The starting design was a 113-residue nanobody with no settled place on its target, an antibiotic biosynthesis monooxygenase from Stackebrandtia albiflava: modelling could not say with confidence how the two fitted together.

Target sequence: MSVVTITRFHSDAASEELVARHTALVEATRAVNPGLASTWLGRASDDAWVGVWRWEDAAALDAARRNPPAEAPAVFGLATTTPTVEEVTITDLR

Starting nanobody: QVQLQESGGGLVQAGGSLRLSCAASGNISSLYLVGWYRQAPGKEREFVAAIYSSGGAFYADSVKGRFTISRDNAKNTVYLQMNSLKPEDTAVYYCASDGDGYWGQGTQVTVSS

Predicted complex (target, then binder):
């Protein structure tokens, strides 16, 4: 079953910089984790952000978490709070 | 929620080592990501290291190879082992999880030349 991670954090960085660093992280992750299906990055409010990453299954997510790419610090370094993460198992996808 | 308390700071000579602790008041295994940040006088707070509940860790370039983050779920604690310390590592170190926006008092690390 597909798994989605929902990551919430705050940042004062310019949207363009955060988007660029998130893009680099996604590309690096997907290059070695073929189970990363789709990603979204959105802004919930002026400084509140939400990243949504869909994984083909839990094994793909687990593999990525064991070896985070070198691009991860650049994204988390823009966060003014430690990100919160929720994992959701997708039971219905249309 | 889970409260985090930093400890283990102190004064150390350059080249020395310290281990910081981040103790949780509740079950630390419920915390997906725990991180260390630091702030030196007159500088912005910067990211140091973070560890996922799965054990995967990542580091700022400035500390890679010298610092190691780890977690011990049985003790509800995340550690930051700091080796080969340099004067530029002098800062207040904070651990954080869950994006509540509040920083604790931190633990002071002072590295003398």
């Amino acid at each position: 079953m597909s798994v989605v991670t929902i990551t919430r954090f705050h940042s004062d960085a310019a949207s363009e910089e955060l988007v660029a660093r998130h893009t680099a992280l996604v590309e690096a992750t997907r290059a070695v984790n073929p189970g990363l299906a789709s990603t979204w990055l959105g802004r919930a409010s002026d400084d509140a952000w939400v990243g949504v990453w869909r994984w083909e299954d839990a094994a793909a997510l687990d593999a990525a978490r064991r070896n985070p790419p070198a691009e991860a610090p650049a994204v988390f370094g823009l966060a003014t709070t430690t990100p919160t993460v929720e994992e959701v198992t997708i039971t219905d996808l249309r | 929620q889970v409260q985090l308390q930093e400890s283990g700071g102190g004064l150390v000579q350059a080249g020395g080592s310290l281990r910081l602790s981040c103790a949780a008041s509740g079950n630390i295994s419920s915390l997906y990501l725990v991180g260390w940040y630091r702030q030196a006088p007159g500088k912005e707070r910067e990211f140091v290291a973070a560890i996922y509940s799965s054990g995967g860790a990542f580091y700022a370039d400035s500390v890679k190879g010298r610092f190691t983050i780890s977690r011990d779920n049985a003790k509800n604690t995340v550690y930051l082992q700091m080796n080969s310390l340099k004067p530029e590592d002098t800062a207040v170190y904070y651990c954080a999880s869950d994006g509540d926006g509040y920083w604790g008092q931190g633990t002071q690390v002072t590295v003398s030349s």

The structures and changes in binding described here were all predicted, and none was measured. Residues are numbered sequentially along each chain, without an antibody numbering scheme. Each variant was compared with the working design, meaning the best one up to that point.

## G56L

G56L, in the binder's CDR2 loop, underperformed in silico. Neither version had a reliable pose, so contacts could not explain why. Leucine adds bulk and limits the backbone freedom that glycine allows, and either might have mattered.

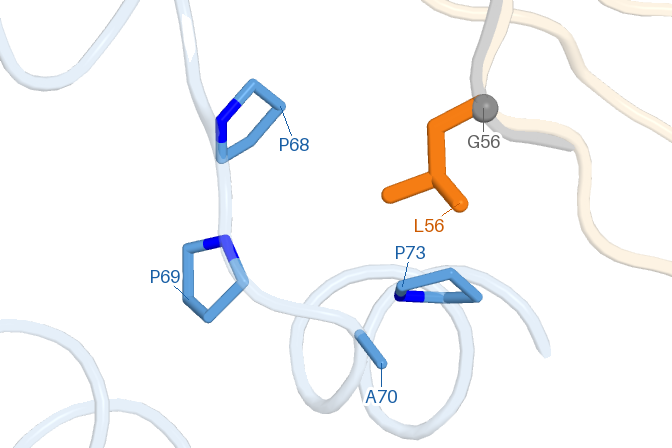
G56L near target P68, P69, A70 and P73 (blue), with the old residue gray, the new one orange and the old binder laid onto the new pose. These views use one predicted model apiece and draw its polar contacts as dashes; the discussion ignores those that don't recur across predictions.

## G99R

The CDR3 swap G99R was predicted to be neutral. Adding a long, positively charged side chain left the binder's placement uncertain, and glycine stayed.

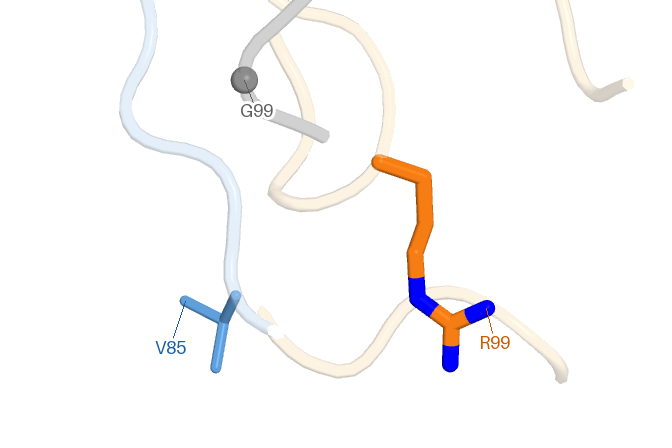
G99R beside target V85, with the old binder overlaid on the new pose.

## L33V

In CDR1, L33V made little difference in silico and was not kept. Valine is hydrophobic like leucine but shorter, and it found no consistent contact with the target.

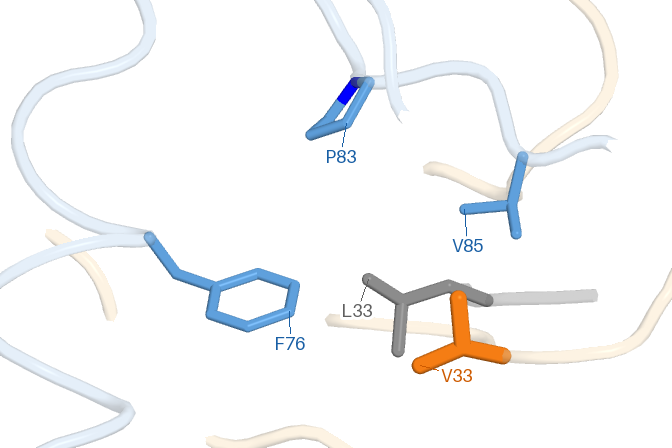
L33V with target F76, P83 and V85.

## L33K

At the same position, L33K was predicted to be deleterious. A charge can be costly where a hydrophobic side chain used to sit, but with no trustworthy pose before or after, that explanation remained a guess.

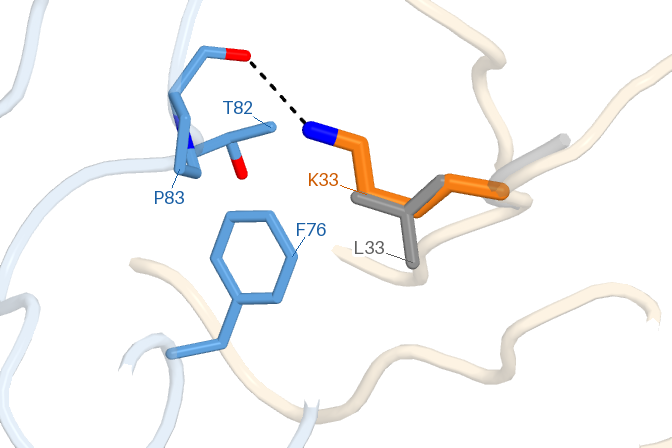
L33K with target F76, T82 and P83, the old binder superimposed on the new pose.

## L33M + D98R

Pairing L33M in CDR1 with D98R in CDR3 gave a variant that underperformed in silico. One swap preserved hydrophobic character while the other reversed a charge. The complex stayed unresolved, and neither swap could be blamed alone.

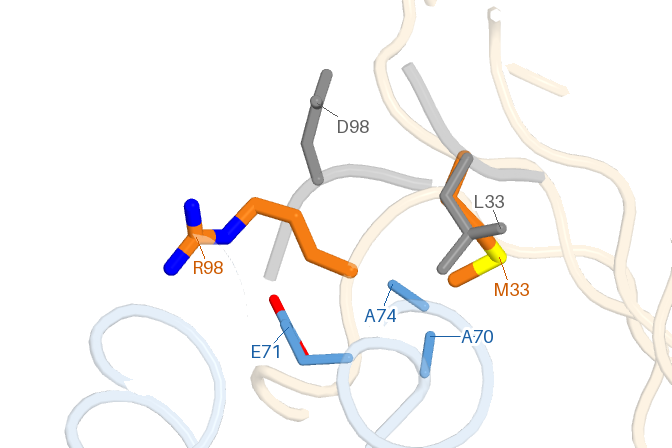
L33M + D98R near target A70, E71 and A74, with the old binder laid onto the new pose.

## L33T + G35R

The CDR1 pair L33T + G35R was predicted to be deleterious. It made position 33 smaller and more polar and put a large charged group nearby. Again there was no dependable pose from which to read a cause.

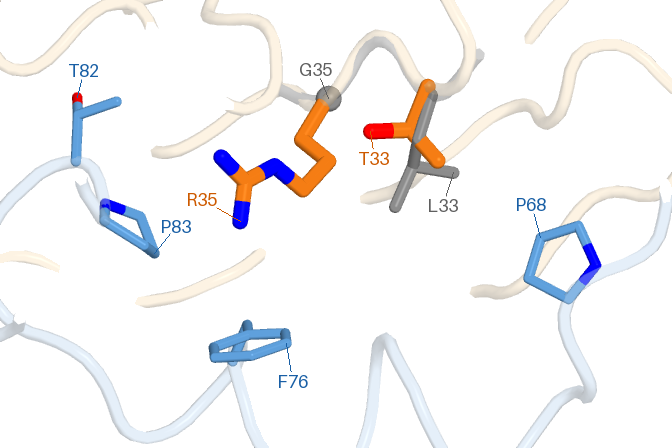
L33T + G35R with target P68, F76, T82 and P83, the old binder overlaid on the new pose.

## F58G

F58G underperformed the starting design in silico. It removed an aromatic ring from CDR2, possibly giving up useful packing surface, though neither version was placed well enough to show this. The original sequence remained the working design.

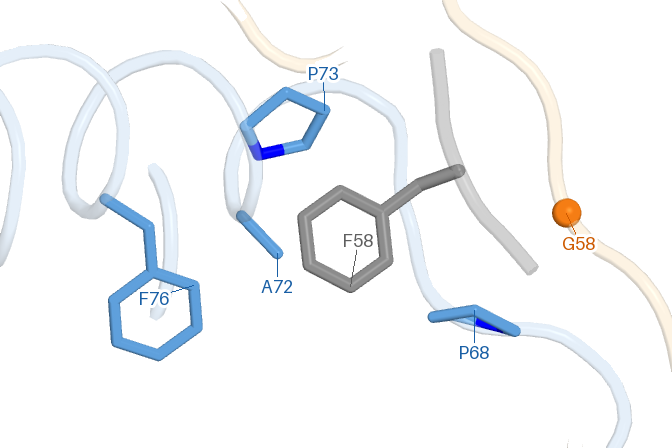
F58G with target P68, A72, P73 and F76.

## Y52W + S54A

Together, the CDR2 swaps Y52W + S54A were predicted to be strongly beneficial. The binder now took up a definite pose. Its W52 lay against target R65 and V85, while A54 packed against target R65 and R66 and hydrogen-bonded to R66 through its backbone.

Arginine has a hydrocarbon stem beneath its charged tip, so a broad tryptophan ring and a small methyl group plausibly suited this patch better than the hydroxyl-bearing originals. Neither swap was tested alone, and both entered the working design.

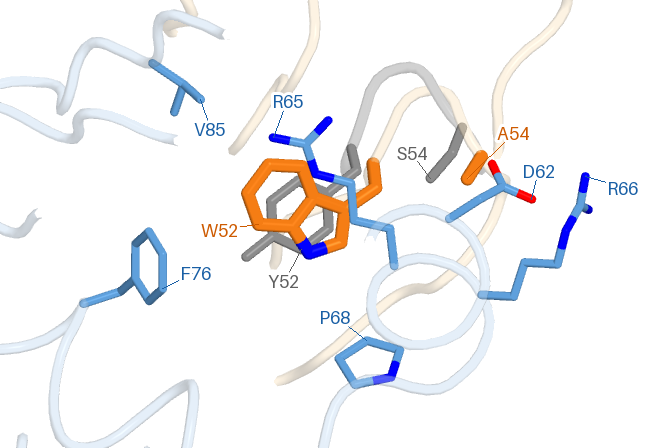
Y52W + S54A among target D62, R65, R66, P68, F76 and V85.

## Y32K

Y32K, in CDR1, outperformed the working design in silico and was carried forward. Tyrosine had rested against target V85 and E87, and lysine kept the same partners. Its carbon chain could cover the valine while its positive charge may have complemented the glutamate, although no salt bridge was seen.

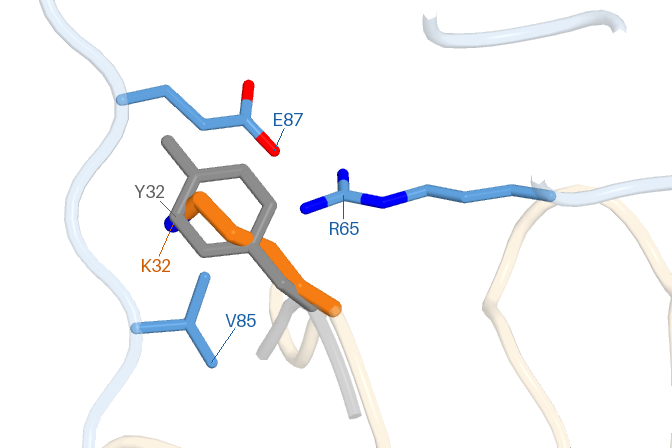
Y32K with target R65, V85 and E87.

## G101D

The CDR3 swap G101D was predicted to be beneficial. Glycine had made no lasting contact, whereas aspartate hydrogen-bonded to both the backbone and the side chain of target T82. These bonds apparently outweighed the packing lost between binder F47 and target F76, and between binder A96 and target T82. D101 joined the working design.

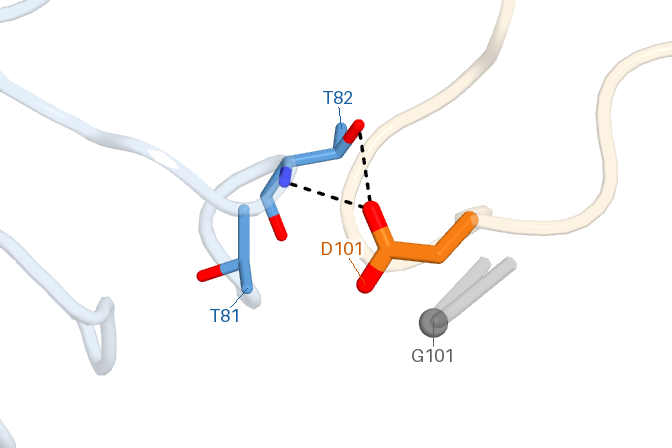
G101D beside target T81 and T82.

## D98Q

With D98Q, the binder underperformed in silico. Aspartate had packed against target V85, but glutamine only grazed target T82, P83 and T84. The lost packing, the lost negative charge or both could have been responsible, and the swap was dropped.

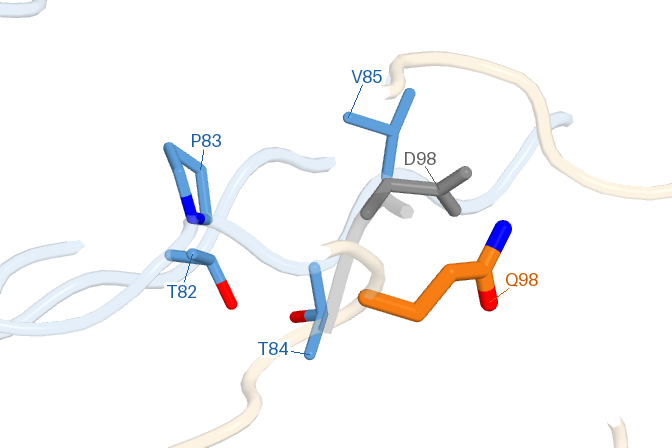
D98Q with target T82, P83, T84 and V85.

## D100S

D100S was predicted to be neutral. The backbone of this CDR3 aspartate had hydrogen-bonded to target T82, which serine merely brushed. Elsewhere, binder F47 regained its contact with target F76, while binder W52 lost its contact with target V85. The gain and losses may have roughly cancelled, and D100 stayed.

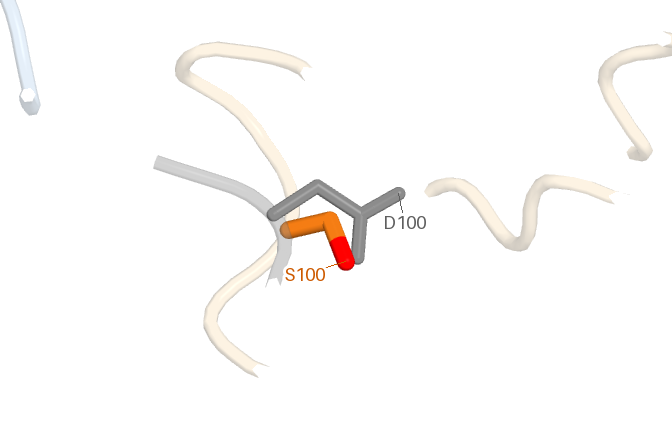
D100S, with no target residue close enough to be drawn.

## G55D

Back in CDR2, G55D was predicted to be deleterious. Glycine had been in glancing contact with target R65 and R66. An acid might seem a natural partner for those arginines, yet aspartate only skimmed R65 and formed no salt bridge. Meanwhile, binder G99 lost its backbone-to-backbone hydrogen bond with target P83, suggesting that a change in one loop had disturbed the seating of another. Glycine was retained.

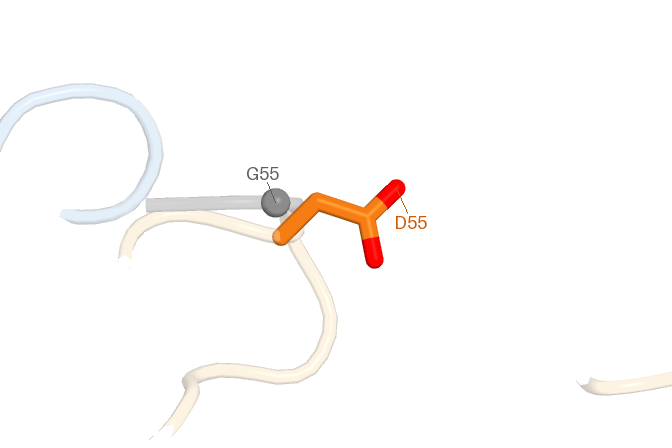
G55D, with no target residue within drawing distance.

## G56S + F58H

G56S + F58H underperformed by a wide margin in silico. In the working design, G56 formed a backbone-to-backbone hydrogen bond with target R65, and F58 nestled against target P68, A72, P73 and F76. After the swaps, the binder could no longer be placed reliably.

Histidine is more polar than phenylalanine and probably fitted that hydrophobic patch less well, while serine may have strained a backbone shape suited to glycine. Their effects could not be separated, and both were discarded.

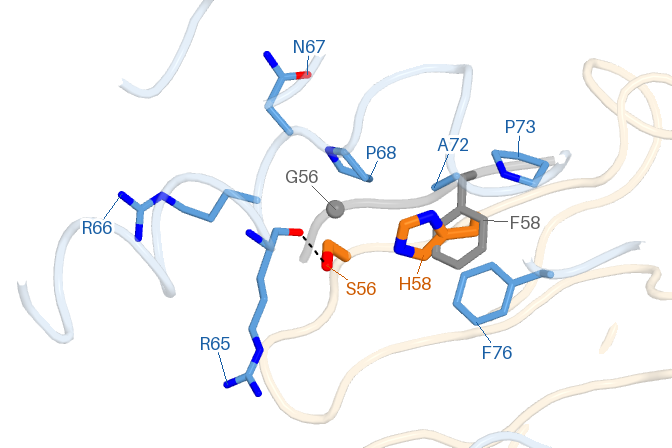
G56S + F58H with target R65, R66, N67, P68, A72, P73 and F76.

## Y59D + D98E

The combination Y59D + D98E outperformed the working design in silico, and both swaps were kept. Local contacts changed little: binder position 59 still only brushed target P73, and E98 packed against target V85 as aspartate had.

The gains appeared around target T82, which picked up packing from the binder's framework residues Y37 and W103 and a hydrogen bond from the G99 backbone. The pair may have helped the binder settle more closely there, but neither swap could take the credit alone. Glutamate is about the size of the glutamine tried earlier, which hinted that charge mattered at position 98.

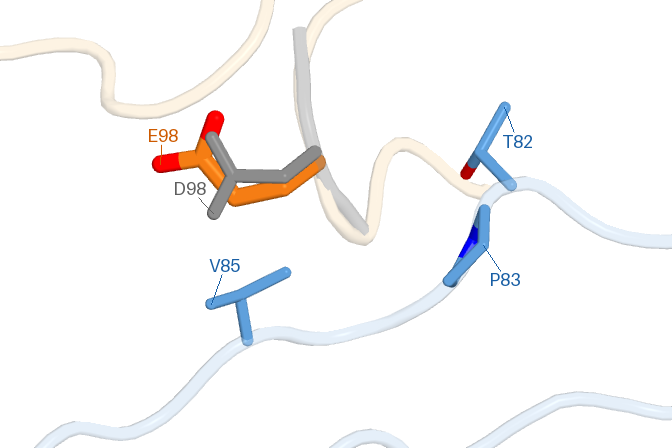
D98E with target T82, P83 and V85.

## F58V

F58V was predicted to be strongly deleterious and was rejected. Valine still touched target P68, A72, P73 and F76, but the wider interface shifted. Binder F47 moved from target P73 to F76 and G77, binder G99 lost its hydrogen bonds to target T82 and P83, and binder E44 came close to the similarly charged target D12. One reading is that the smaller side chain could reach the same patch only by pulling the binder out of position.

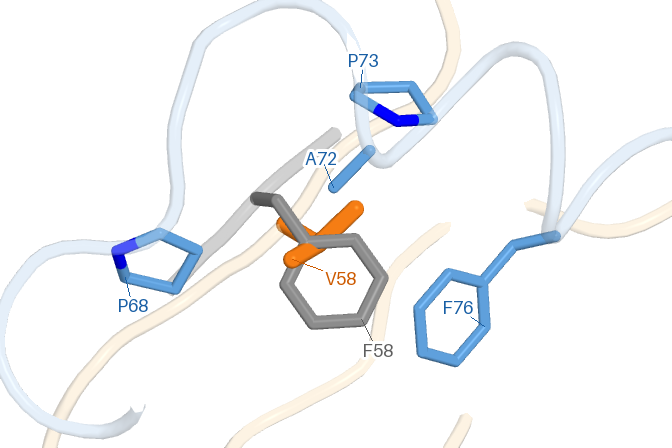
F58V with target P68, A72, P73 and F76.

## The final design and what the target favored

The best design carried Y32K + Y52W + S54A + Y59D + D98E + G101D. It far outperformed the start in silico and had a confidently predicted interface.

Final nanobody: QVQLQESGGGLVQAGGSLRLSCAASGNISSLKLVGWYRQAPGKEREFVAAIWSAGGAFDADSVKGRFTISRDNAKNTVYLQMNSLKPEDTAVYYCASEGDDYWGQGTQVTVSS

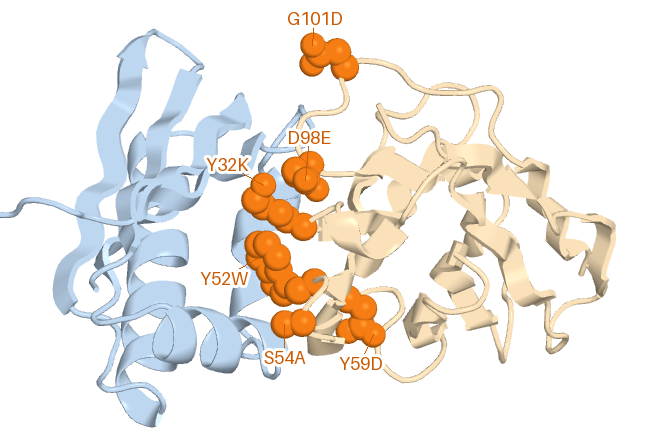
The whole final complex, with the target pale blue, the binder pale orange and side chains that differ from the start as orange spheres.

The predictions favored hydrophobic cover for the target's P68, A72, P73 and F76. The binder's F58 was central, supported by L33 and F47, and even another hydrophobic residue, valine, could not stand in for its ring. Around target R65 and R66, they favored a large aromatic at binder position 52 paired with a small nonpolar residue at 54, with glycines left at 55 and 56.

Along the target's stretch from T82 to E87, they favored lysine at binder position 32, an acid at 98, backbone hydrogen bonds from G99 and D100, and the aromatic Y37 and W103 against target T82. Aspartate at binder position 101 helped when introduced, although its hydrogen bonds were not among the final contacts.

On these predictions, the changes to avoid were shrinking F58, adding side chains at 55 or 56, putting lysine at 33 and removing the acid at 98. Any CDR2 swap also deserved a look at CDR3, since both G55D and F58V cost binder G99 its modelled backbone bond to target P83.